Client: My target is an SRPBCC domain-containing protein from Gammaproteobacteria.

Target sequence: MEFFAEIQNVDLDADGLKHLLKIENLASLCDSISTVVSHGEDGGVMFCIWGEFEVRRDEIRYGVRFSLPNCPNALAWTVTFDEASKSAVIHCTIDRKEHDEDFVASIREFVDGWSEGILKASRNNT

Starting minibinder: MNVAEAAELMKRDPEYRRFVERMFRKMLEQLIELLEALKRRYEAAVAAGNSGGENSPTEAEYEDVAANIVKKQVKKFLKIVARKGEERLQ

The two are predicted to dock like this:
């Protein structure tokens, strides 16, 4: 399953997103992430609404990819800057093919929470 | 949708009531797992060393993290049930 959100008129470019989107900042950037209990060289451990997970961060051409290597649903998401539209795009993927309504709703809330958190953080970086 | 509106809908819409009850139970199960995982981390950090070690958390710091976990779970539950309630009224 795939989930998308677009953040219009962000005051950040791809390099700005890479600077902002660090593992130590995850809890301030997404309401579904409660705390980051450890972080290191592009890896860490976080508590989120679904559990305690190891998280990895990889820089990609126009942004950042996060993945949960121990997640049974292989949850991963990217945040990228689209120069043409001047927007940030959130793309989230899971392996789960089940249409459990409550799980799908929780993933949607996760993705929408990133939109709010990134916009808020971009304003505070003035 | 506020809590009073959701409670009223639960009285007249049994399918919505079952959804809310299912989400509440899942929230409680998730909270137990999260708080047990946090407790294990706290105990391990304390055992590794209270000072000079890598971050021996204070009791107050642990309590703040636990409270935030609960707050986030409750907030997410309320958003999910409110969204579902609004969909059923449409």

How does the binder sit?

Consultant: Its second helix lies against target Phe47, Trp50 and Gly51. Its third touches target Ser34, Thr35 and Ile49, and pairs lysines and an arginine with target Asp31, Glu101, Glu109 and Asp112. No binder here has been made or tested; all structures and outcomes are computed.

Client: What does Lys72Arg/Arg83Lys do?

Consultant: It gives a poorer predicted binder than the start. Arg72 keeps lysine's contacts with target Asp31 and Ser34, but Lys83 loses the salt bridges to target Glu109 and Asp112. Arginine's reach may matter at 83, though this step cannot separate the two mutations.

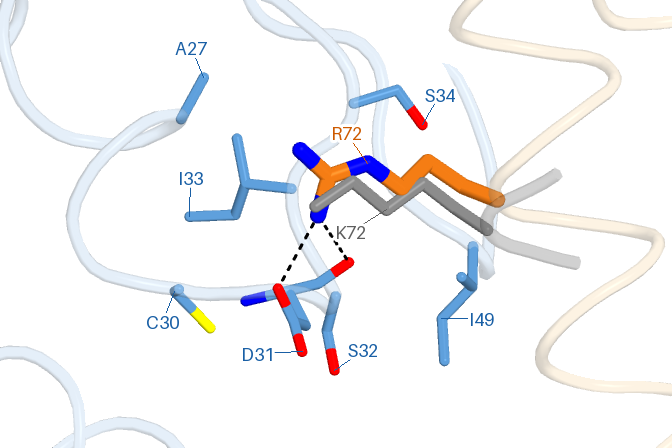
Lys72Arg near target Asp31 and Ser34, with the old side chain gray, the new one orange and target residues blue. These views use one predicted model apiece and draw its polar contacts as dashes; the text goes by what most predictions agree on, which may be fewer bonds.

Client: And Leu34Tyr/Asn68Thr?

Consultant: Predicted affinity is far lower than the start's. Originally, Leu34 rests against target Gly51 and Asn68 hydrogen-bonds to the backbone of target Ser34. The variant cannot be placed reliably, so crowding by tyrosine or loss of that bond is only a guess.

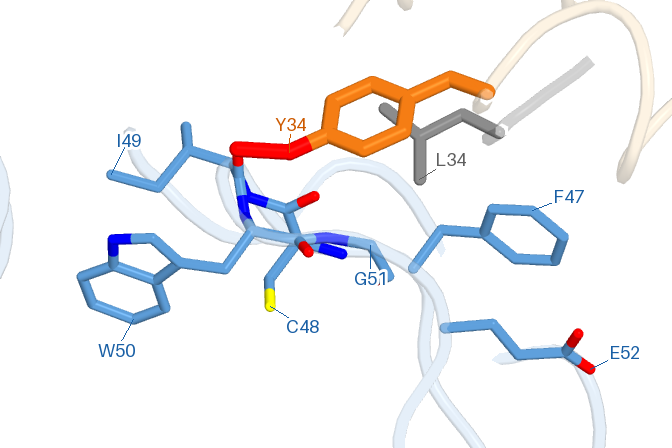
Leu34Tyr beside target Phe47 and Gly51.

Client: What about reversing a charge with Lys84Glu?

Consultant: That is predicted to be harmful. The salt bridge to target Glu101 disappears, and Glu84 finds no lasting partner. This acidic spot appears to prefer a positive neighbour.

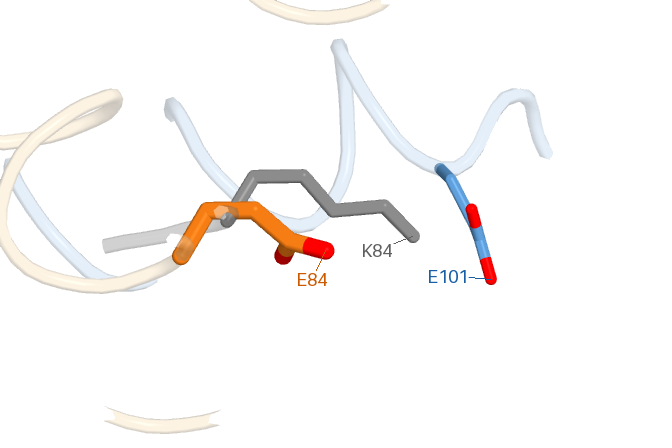
Lys84Glu with target Glu101.

Client: How does Arg41Tyr/Asn68Tyr fare?

Consultant: It scores far below the start, with no dependable placement. Arg41 normally lies across target Val37, Val45 and Phe47 while pairing with target Glu52. Tyrosine cannot supply that charge, although the bulky ring at 68 could also be responsible.

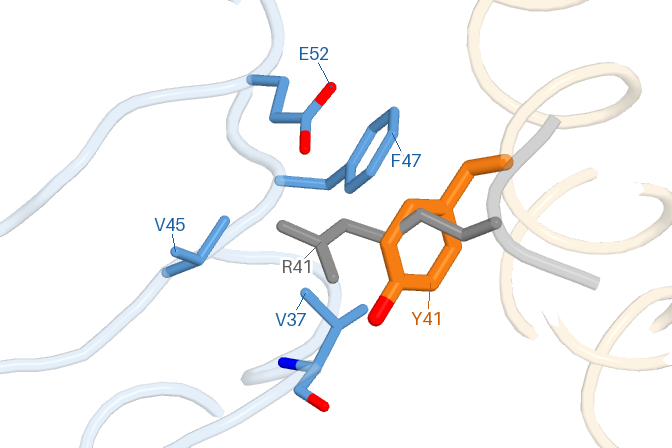
Arg41Tyr among target Val37, Val45, Phe47 and Glu52.

Client: And Ile69Leu/Lys72Ala?

Consultant: Predicted affinity decreases. Leu69 gives up isoleucine's contact with target Phe47. Ala72 only grazes target Asp31, where lysine makes a salt bridge and a backbone hydrogen bond. Either loss could matter.

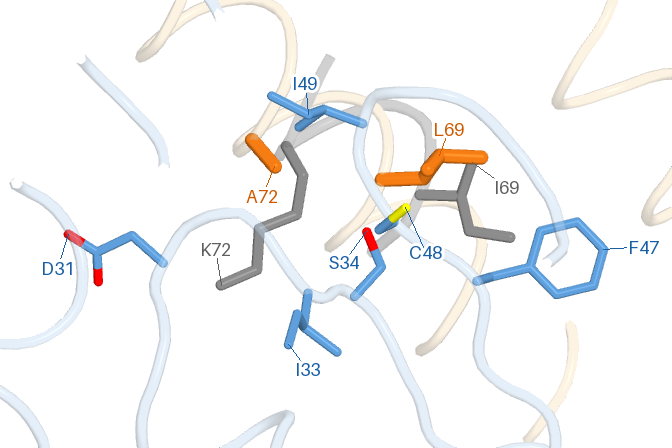
Ile69Leu/Lys72Ala near target Asp31, Ser34 and Phe47.

Client: What happens with Phe19Tyr/Lys72Leu?

Consultant: It is a poorer predicted binder than the start. Binder position 19 stays at the fringe with either ring. Leu72 touches target Ser32, Ile33 and Ser34 but cannot pair with target Asp31, and binder Lys75 loses its bridge there too. Nonpolar contact may be a weak substitute for those charge pairs.

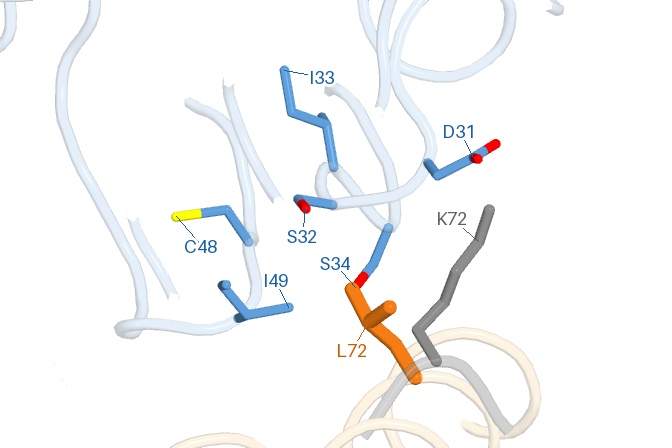
Lys72Leu beside target Asp31, Ser32, Ile33 and Ser34.

Client: What about Ala37Leu?

Consultant: It is predicted to be harmless, scoring about level with the start. Both side chains touch target Phe47, so the extra bulk seems tolerated without adding much. The start remains the best design so far.

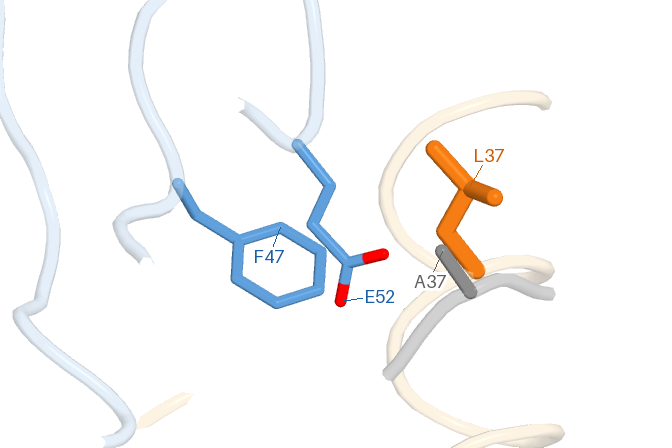
Ala37Leu with target Phe47 and Glu52.

Client: And Arg41Thr/Arg83Val?

Consultant: Predicted affinity decreases sharply, and no trustworthy arrangement emerges. These short, neutral residues cannot reproduce the arginines' salt bridges to target Glu52, Glu109 and Asp112, so the binder plausibly loses an anchor on each contacting helix.

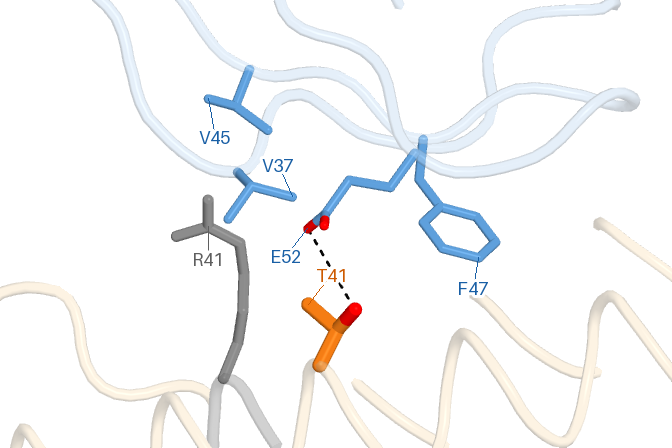
Arg41Thr near target Val37, Val45, Phe47 and Glu52.

Client: What does Val65His do?

Consultant: Predicted affinity is far higher than the start's. Valine simply touches target Thr35, whereas histidine also hydrogen-bonds to it and reaches target Val37. A polar ring seems to suit this strand, which offers both a hydroxyl and nonpolar surface. Although binder Asn68 and Gln73 lose their hydrogen bonds to the target backbone, this becomes the best design so far.

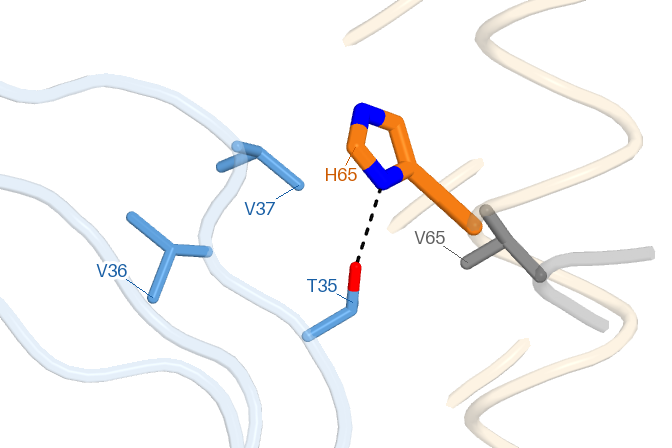
Val65His beside target Thr35 and Val37.

Client: With His65 in place, what about Ile69Met/Gln73Phe?

Consultant: That step scores below the best design so far. Met69 keeps the contacts with target Thr35 and Phe47, but Phe73 loses glutamine's contact with target Ile49. This points toward position 73 without isolating it.

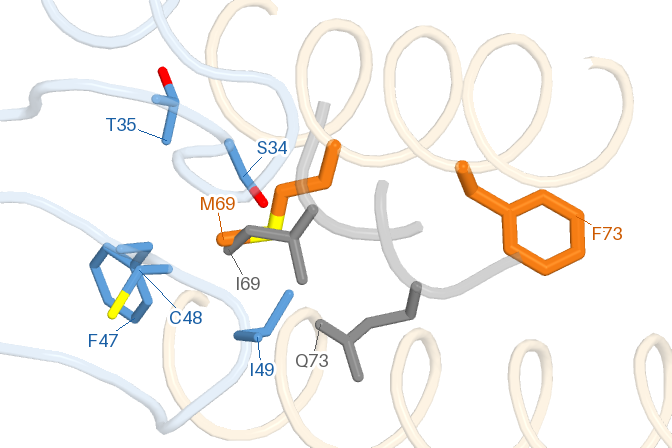
Ile69Met/Gln73Phe near target Thr35, Phe47 and Ile49.

Client: And Leu38Lys/Ile69Leu?

Consultant: The pair is predicted to be very harmful, leaving the binder's position uncertain. Leu38 and Ile69 both sit against target Phe47. Putting a charge into that nonpolar cluster while reshaping another of its side chains probably disrupts it.

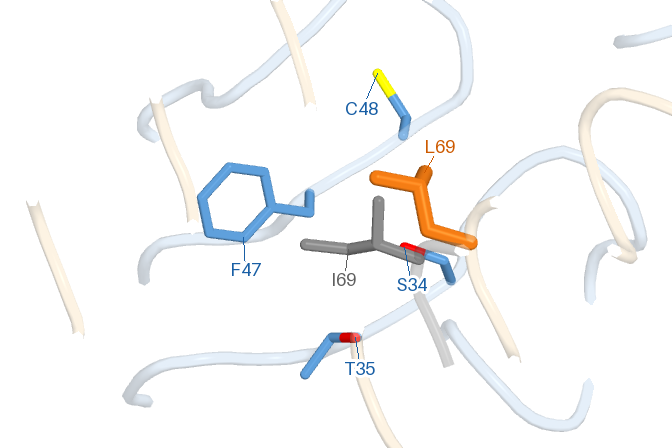
Ile69Leu with target Thr35 and Phe47.

Client: How about His65Met/Gln73Phe?

Consultant: It is a far poorer predicted binder. Met65 still touches target Thr35 and Val37 but lacks the hydrogen bond, and Phe73 again leaves target Ile49. The drop exceeds that of the other Gln73Phe pair, suggesting that histidine's bond matters.

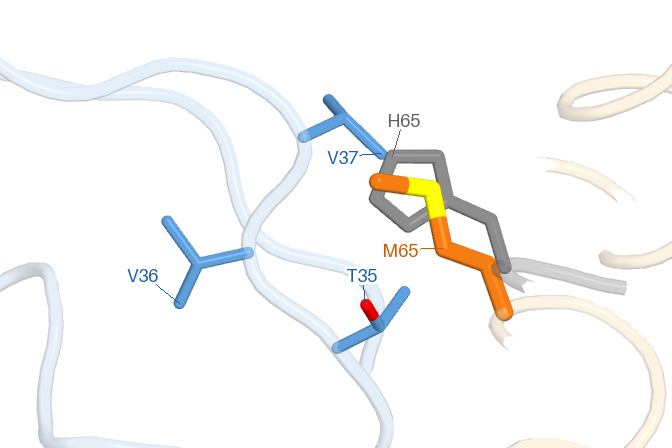
His65Met beside target Thr35 and Val37.

Client: What comes of Ala37Trp/Lys72Val?

Consultant: Predicted affinity is much lower, with no reliable bound structure. In the best design so far, Lys72 hydrogen-bonds to the backbone of target Ala27, Cys30 and Ile33, which valine's side chain cannot do. Tryptophan may also be too large for alanine's place beside target Phe47, even though leucine fits.

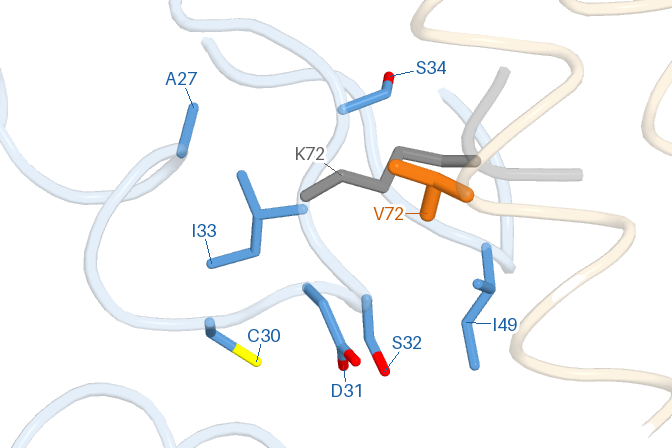
Lys72Val near target Ala27, Cys30 and Ile33.

Client: And Leu34Asp/Pro57Met?

Consultant: Predicted affinity increases, and both mutations carry forward. Binder position 34 shifts its contact from target Gly51 to Phe47, and Met57, in a loop, brushes target Val37 where proline has no steady partner. Binder Gln30 regains target Trp50, and binder Gln73 regains its bond to the backbone of target Ile49. The contacts do not readily explain an aspartate beside an aromatic ring, and neither mutation can take sole credit.

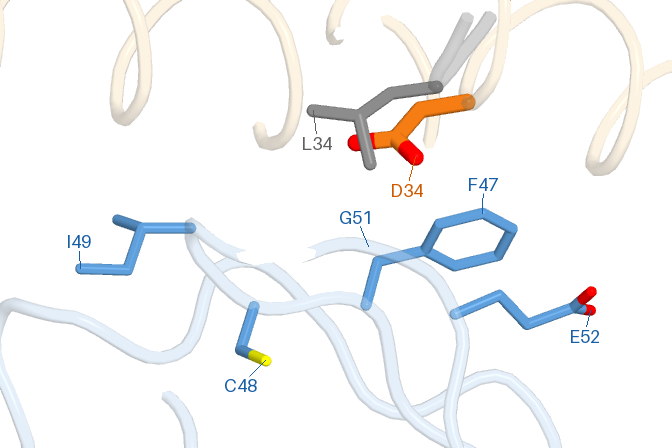
Leu34Asp with target Phe47 and Gly51.

Client: Building on that, what does Glu54Pro/Lys76Val do?

Consultant: It scores above the best design so far, so both are kept. Val76 retains lysine's contact with target Ile49 and adds target Asp31 and Ser32. Pro54 only skims target Ser38, where glutamate has no lasting contact, but binder Met57 now settles against target Val37. A snugger fit at 76, a stiffer loop, or both could account for the gain.

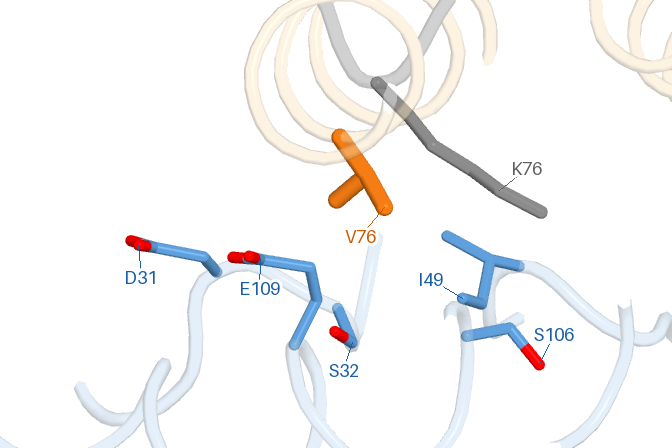
Lys76Val near target Asp31, Ser32 and Ile49.

Client: And Gln73Glu/Lys79Leu?

Consultant: Predicted affinity decreases steeply, and the variant has no convincing placement. Gln73 hydrogen-bonds to the backbone of target Ile49, while Lys79 pairs with target Asp31 and touches target Glu109. Losing a hydrogen-bond donor and growing more negative against an acidic surface are both plausible causes.

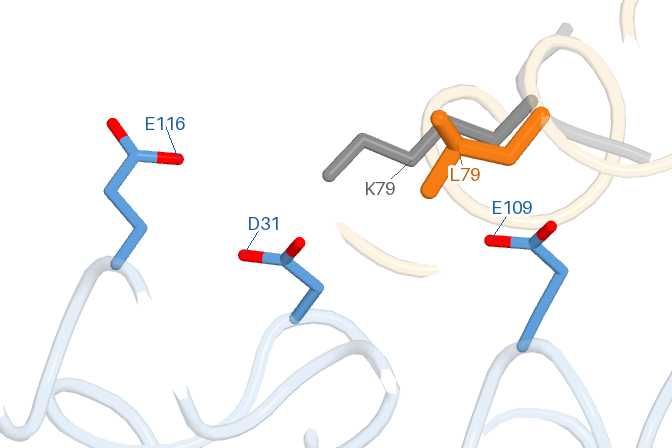
Lys79Leu, laid onto the earlier design's pose, with target Asp31, Glu109 and Glu116.

Client: Which design is best overall?

Consultant: The one carrying Leu34Asp/Glu54Pro/Pro57Met/Val65His/Lys76Val, a far better predicted binder than the start, with a confidently modelled interface.

Its sequence: MNVAEAAELMKRDPEYRRFVERMFRKMLEQLIEDLEALKRRYEAAVAAGNSGGPNSMTEAEYEDHAANIVKKQVKVFLKIVARKGEERLQ

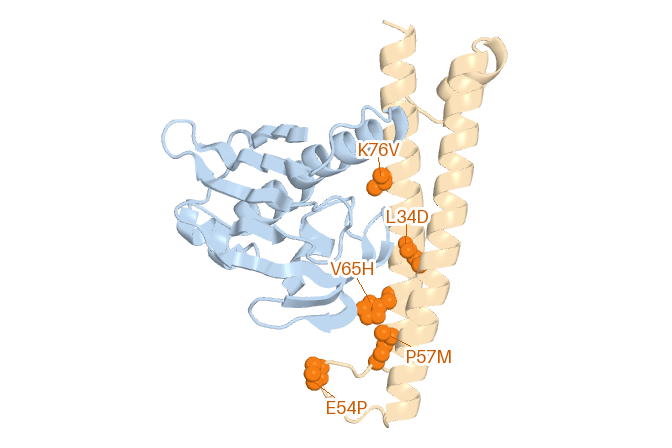
The whole final complex, with the target pale blue, the binder pale orange and side chains that differ from the start as orange spheres.

Client: So what does this target want from a binder?

Consultant: The predictions favor nonpolar packing around target Phe47, supplied by binder Ala37, Leu38 and Ile69, with leucine tolerated at 37. At 65 they favor histidine, which both packs and hydrogen-bonds at target Thr35 and is the only gain traced to a single mutation. Binder Lys72 and Gln73 provide hydrogen bonds to the target backbone.

They also favor positive side chains facing the target's acids: binder Arg41 at target Glu52, Lys75 and Lys79 at target Asp31, Arg83 at target Glu109 and Asp112, and Lys84 at target Glu101. Binder position 76, where lysine makes no salt bridge, can take a compact valine. That choice is supported only together with Pro54, as Asp34 is only with Met57.

The predictions argue against reversing the charge at 84. Less directly, because the evidence comes from paired mutations, they argue against replacing the arginines at 41 and 83, putting nonpolar residues at 72, 73 or 79, or placing a charge at 38.